Designing a minibinder against a Streptomyces bacteriocin

The target is a lactococcin 972 family bacteriocin from Streptomyces.

Target sequence: MALGKLVKKTCSVTAPVAAAAMLVVGLSTNAQAATGTLTWQGDYGTQWTWRNPPSGTCSNFGGNTVAFKPHNNTGETLTVYTEFGCSGSRTVIGPGFATYNWTAYYSFRY

Starting binder sequence: EIEYEYELIDEYEKDGYRVEIYNERPVGETEPELFVVIRDLKADDYQSATIPNDAPSPVFFRFGGKIFPITRN

Predicted structure:
């Protein structure tokens, strides 16, 4: 098995420049977003984050469109789908949970 | 816990989004990887990705029905 580069990124008190650049003054009032982050592994070892992803509507995953092992680090329940446009098989992922298998997902709804 | 250093190497705006491209390096390592942030300037949200050096180029971000091809220069 080739060892793919798995980059685990842990934000600490020495927050990276990207995290500091993402600080928002005051409250975000995007009422149609799940608060927190959705993360996943894409093709070729890419590691993706979507902060405050849309809620109440279907969204396709970013990147090269495939998402593996989505991790729902928001306060809302996530449904992920094996086809674009929230079609195909679905899997429900509660707040704080992730999938751990290699099922490929292409869209999600909060 | 891994500490990272970030160096901004490119920044531009497209279609109401701001694209920021960084070299991302774990402290103590010499070889960086690309780290890309795309911010939706209207919705105060973002997508980001760490892109391994052996990943094909370009990597496409899909955000808001837009496609952002990110190439390694």
């Amino acid at each position: 098995m080739a060892l793919g580069k798995l980059v685990k990124k842990t934000c600490s008190v020495t927050a990276p420049v990207a995290a500091a650049a993402m600080l928002v003054v005051g409250l975000s009032t995007n009422a149609q977003a799940a608060t927190g982050t959705l993360t996943w592994q894409g093709d070729y070892g890419t590691q993706w984050t979507w902060r405050n992803p849309p809620s109440g509507t279907c969204s396709n995953f970013g990147g090269n469109t495939v998402a593996f092992k989505p991790h729902n680090n928001t306060g809302e329940t996530l449904t992920v789908y094996t086809e674009f446009g929230c079609s195909g098989s679905r899997t429900v992922i509660g707040p704080g949970f992730a999938t751990y298998n290699w099922t490929a997902y292409y869209s999600f709804r909060y | 816990e891994i500490e990272y250093e970030y160096e901004l190497i490119d920044e531009y705006e497209k279609d109401g989004y701001r694209v920021e491209i960084y070299n991302e390096r774990p402290v103590g390592e010499t070889e960086p990887e690309l780290f890309v942030v795309i911010r939706d300037l209207k919705a105060d949200d973002y997508q980001s990705a760490t892109i391994p050096n052996d990943a094909p180029s370009p990597v496409f971000f899909r955000f808001g029905g837009k496609i952002f091809p990110i190439t390694r220069n």

All structures and binding effects described here are computed predictions, not measurements.

How does Y4W/F61Y, in the binder's first and fifth strands, compare with the starting design, our initial reference?

Result: It ranks far lower. In the reference, Tyr4 rests against target Lys9 and Phe61 against target Trp48. With a bulkier ring and an added hydroxyl, the binder cannot be placed reliably, and either replacement could be responsible.

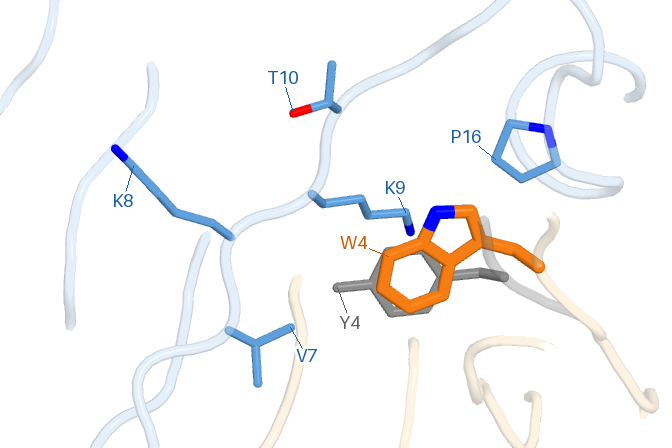
Y4W overlaid on the reference pose near target Lys8, Lys9 and Pro16, with the old side chain gray, the new one orange and target residues blue. The close-ups each come from a single predicted structure, whose polar contacts are dashed; a bond that most other predictions lack is treated as absent in the text.

What about F61Y/F63Y, both in the fifth strand?

Result: This candidate falls far below the reference, with no dependable pose. The original phenylalanines meet target Trp48 and Trp50. Hydroxyls may be costly in this nonpolar patch if they find no hydrogen-bond partner.

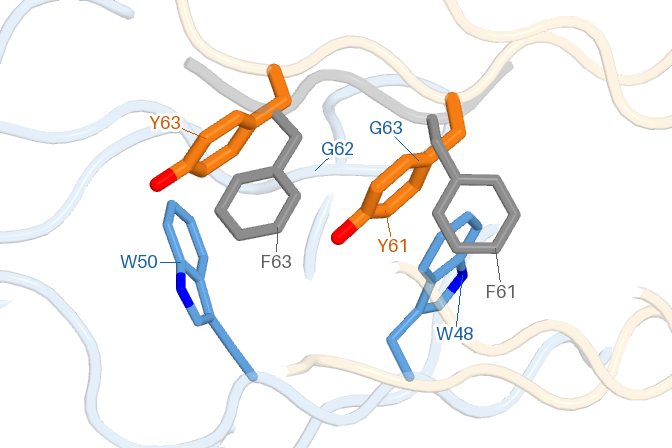
F61Y/F63Y overlaid on the reference pose beside target Trp48 and Trp50.

Does Y22F/F35W, in the second and third strands, make a difference?

Result: The ranking is about level. Neither ring at position 22 keeps a contact, and Trp35 gives up Phe35's contact with target Lys9. Binder Asp45 gains contact with target Asn52 as binder Arg62 leaves target Thr65, so gains and losses may offset.

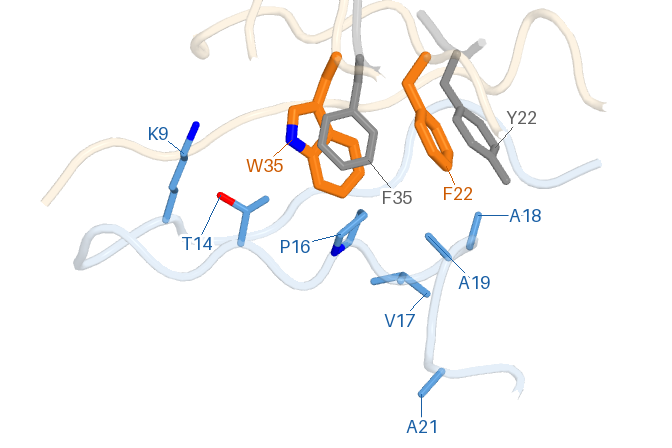
Y22F/F35W with target Lys9, Pro16 and Val17.

What does S48Y do in the fourth strand?

Result: It is expected to hurt binding greatly. Binder Ser48 pairs backbone to backbone with target Thr49, within a stretch where the chains join as a sheet. The tyrosine version has no trustworthy pose, perhaps because its ring crowds that pairing.

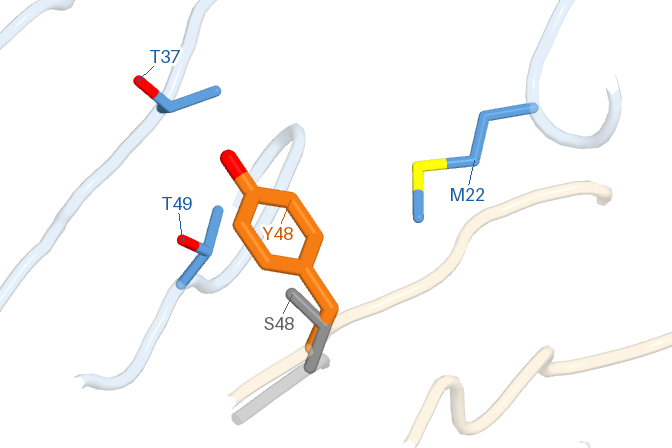
S48Y overlaid on the reference pose near target Met22, Thr37 and Thr49.

How does E11S/D45S, in the first and fourth strands, fare?

Result: It ranks higher and becomes the reference. Asp45 only grazes target Trp50, Arg51 and Asn52, whereas Ser45 hydrogen-bonds to the backbone of Arg51 and Asn52 as the binder repositions. A small hydroxyl plausibly suits this backbone edge. Position 11 has no lasting contact either way, but its share of the gain cannot be separated.

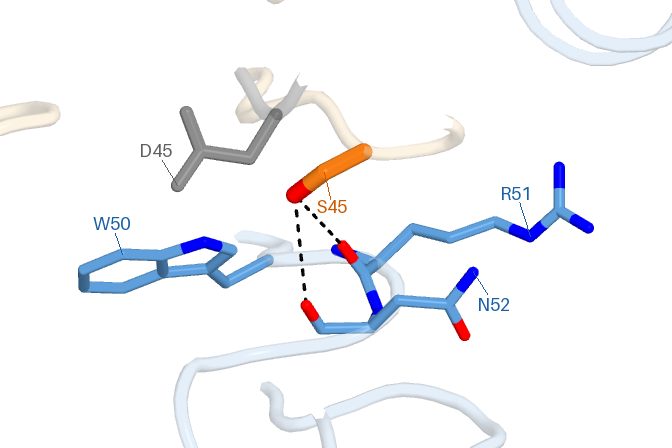
D45S beside target Trp50, Arg51 and Asn52.

What happens with F61L in the fifth strand?

Result: The candidate ranks much lower, and its placement is uncertain. Leucine stays hydrophobic but lacks the flat ring that Phe61 sets against target Trp48, suggesting that shape matters here.

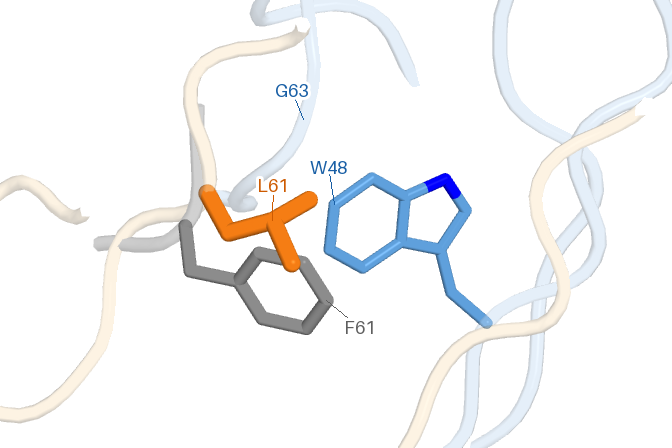
F61L overlaid on the reference pose near target Trp48 and Gly63.

And L41H, in a binder loop?

Result: A large drop in rank follows. Leu41 brushes target Val25, and the more polar histidine holds no contact. So small a loss does not explain the outcome.

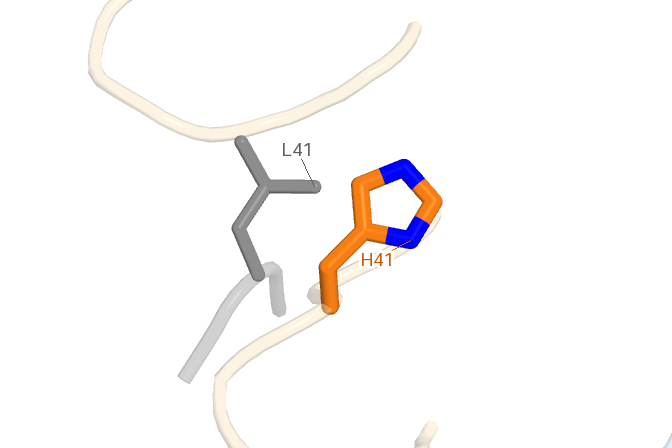
L41H, with no target residue near enough to draw.

How does F61W compare, back in the fifth strand?

Result: It ranks lower. Trp61 still meets target Trp48, but binder Thr50 loses its backbone pairing with target Gln47, binder Pro52 leaves target Gly45, and binder Val59 leaves Trp48. The larger ring seems to keep its own contact at its neighbors' expense.

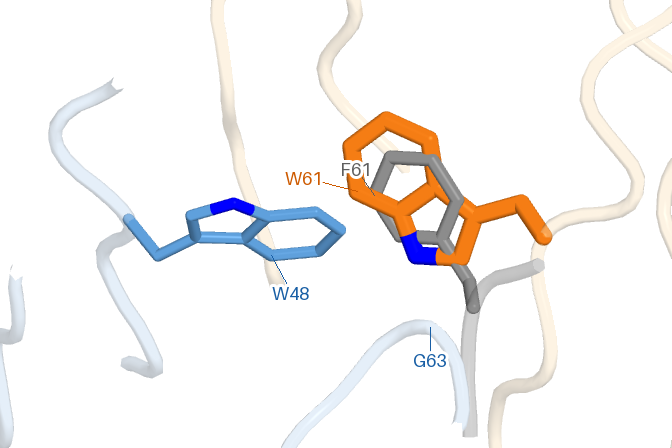
F61W beside target Trp48 and Gly63.

What comes of the loop replacements I2Y/K42L?

Result: Predicted binding is essentially unchanged. Position 2 trades a faint contact with target Cys11 for one with Lys9, while position 42 still skims target Leu27 but no longer Ser28. Binder Glu3 loses a salt bridge to target Lys8 and binder Phe35 leaves target Pro16, suggesting that these contacts are dispensable.

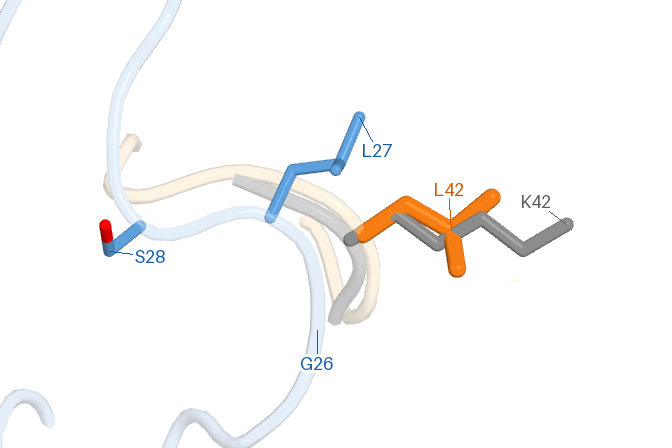
K42L near target Gly26, Leu27 and Ser28.

Where does R39D/P56I, in the third strand and a loop, rank?

Result: It lands far lower, without a reliable pose. Arg39 hydrogen-bonds to the backbone of target Pro16 and lies against Val17, while Pro56 meets target Tyr44. Aspartate lacks arginine's reach and hydrogen-bond donors, and isoleucine lacks proline's rigidity, so either could be costly.

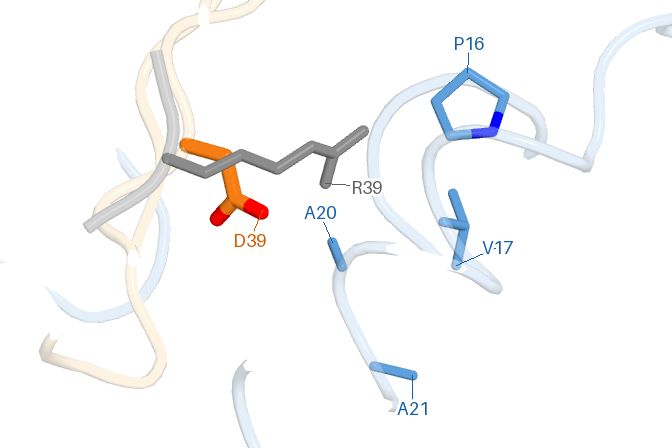
R39D near target Pro16, Val17 and Ala20.

Does A43R/I51M, in a loop and the fourth strand, change the picture?

Result: The candidate roughly ties with the reference. Ala43 grazes target Val24, Leu27 and Ser28, while the longer arginine reaches Asn30. Met51, like isoleucine, only skims target Thr46, and binder Glu3 loses its salt bridge to target Lys8. These exchanges bring no evident net gain.

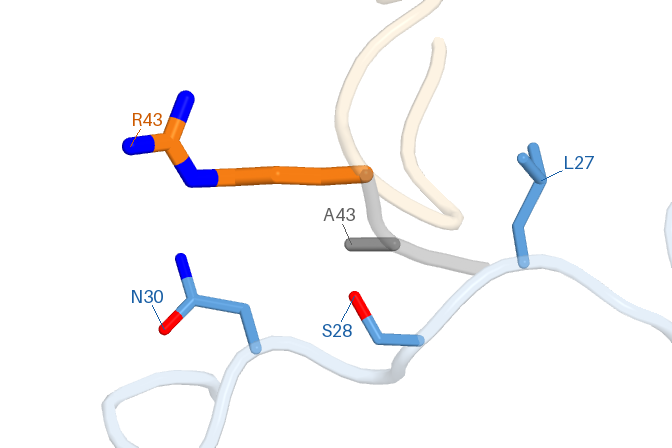
A43R near target Leu27, Ser28 and Asn30.

What does reversing a second-strand charge with E24R do?

Result: It is expected to help, and the candidate becomes the reference. Glu24, salt-bridged to target Lys9 in the starting design, by now only brushes target Val13. Arg24 has no persistent contact, the binder shifts, and binder Glu3 loses its bridge to target Lys8. The contacts do not explain the gain.

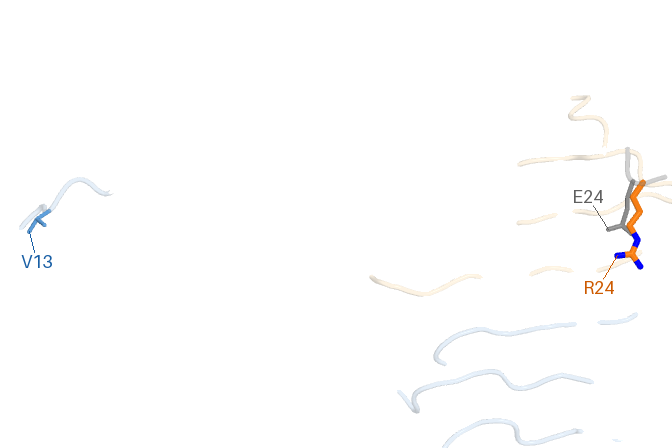
E24R near target Val13.

How does V59M fare in the fifth strand?

Result: It ranks far lower. Val59 sits against target Trp48, but methionine meets Tyr44 and Thr46 instead. The binder moves, costing its Ser45 a hydrogen bond to target Asn52 and its Phe60 the bonds to target Gly63 and Asn64. A compact, branched side chain appears to fit better.

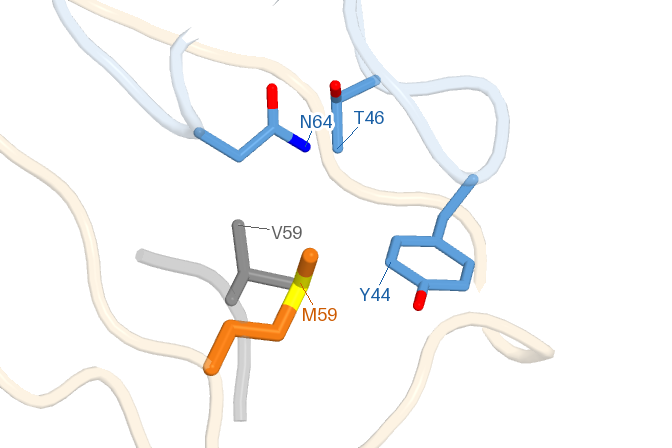
V59M near target Tyr44, Thr46 and Asn64, with the old binder overlaid on the new pose.

What about A55K/P56L, in the loop before that strand?

Result: The pair is expected to hurt substantially. Lys55 leans on target Tyr44, which alanine only grazes, but Leu56 loses proline's contact with that ring. In the altered pose, binder Val59 leaves target Trp48 and binder Phe60 unpairs from target Gly63. Both candidates that remove Pro56 fare poorly, hinting that it matters, though neither isolates it.

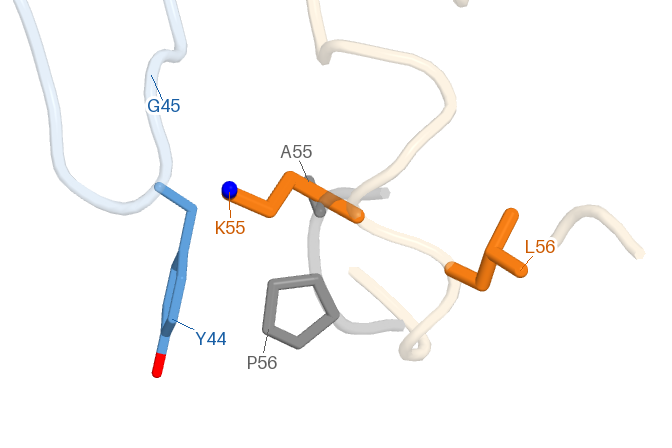
A55K/P56L near target Tyr44 and Gly45, with the old binder overlaid on the new pose.

What does P58K do in the same loop?

Result: The rank goes down. Pro58 lightly touches target Asn64, and lysine keeps no contact. That loss explains little, though proline may also stiffen the loop.

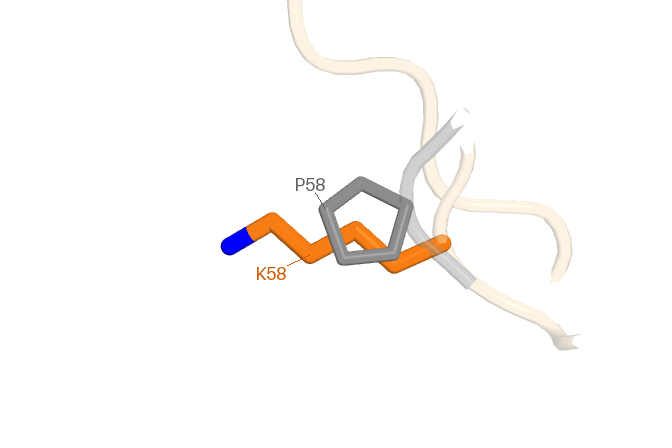
P58K, with no target residue close enough to show.

How does R62H compare in the fifth strand?

Result: This candidate ranks higher and takes over as the reference. Arg62 only skims the target from Asn60 to Gly63. His62 pairs its backbone with target Gly62 and rests against Asn64, while the binder resettles and its Phe60 gives up hydrogen bonds to target Gly63 and Asn64. The shorter side chain may let the strand sit more snugly against this glycine-rich loop.

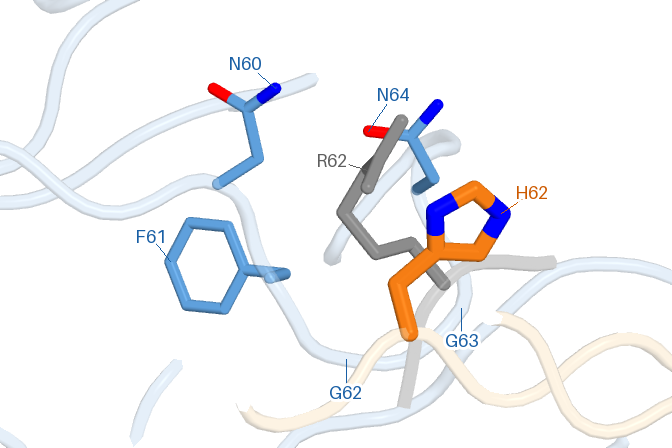
R62H beside target Asn60, Phe61, Gly62, Gly63 and Asn64.

What follows from P52S, in the loop after the fourth strand?

Result: The candidate ranks far lower. Pro52 nestles against target Gly45 and Thr46, whereas serine hydrogen-bonds to the backbone of target Tyr44. The binder shifts, and its His62 loses target Gly62 and Asn64. The new bond apparently cannot make up for proline's fit and rigidity.

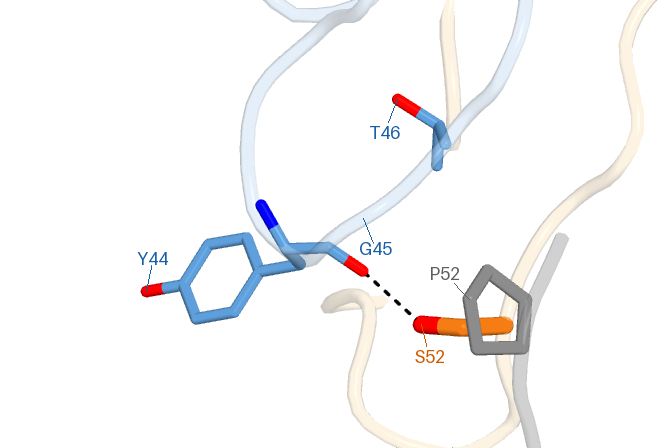
P52S near target Tyr44, Gly45 and Thr46.

The best design overall carries E11S/D45S/E24R/R62H. It ranks far higher than the start and has a confidently predicted interface.

Final binder sequence: EIEYEYELIDSYEKDGYRVEIYNRRPVGETEPELFVVIRDLKADSYQSATIPNDAPSPVFFHFGGKIFPITRN

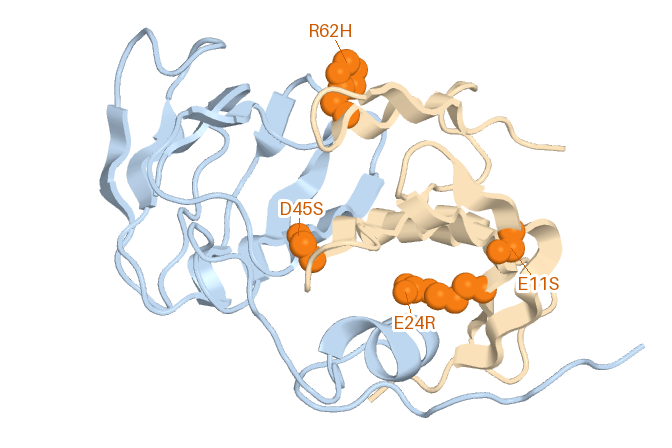
The final complex, with the target pale blue, the binder pale orange and the changed side chains as orange spheres.

The predictions favor a binder that extends the target's sheet, pairing binder Tyr46, Ser48 and Thr50 with target Arg51, Thr49 and Gln47. At one end, binder Asp44 forms a salt bridge with target Arg51, and Ser45 offers a small hydroxyl to the target backbone. Target Trp48 is covered by binder Ala49, compact Val59 and aromatic Phe61, and target Trp50 by binder Gln47 and Phe63. Binder Pro52 and Pro56 fit against target Tyr44 to Thr46, while binder Tyr6, Tyr22, Val37 and Arg39 meet the target's nonpolar helix.

The predictions also prefer histidine at binder position 62, against the target's glycine-rich loop, and arginine at 24, for reasons that remain unclear. They argue against tyrosine at 48, methionine at 59, histidine at 41, any tested substitute for Phe61, and removing the loop prolines. A new contact is of little predicted value if it disturbs the backbone pairing or the fit around target Trp48.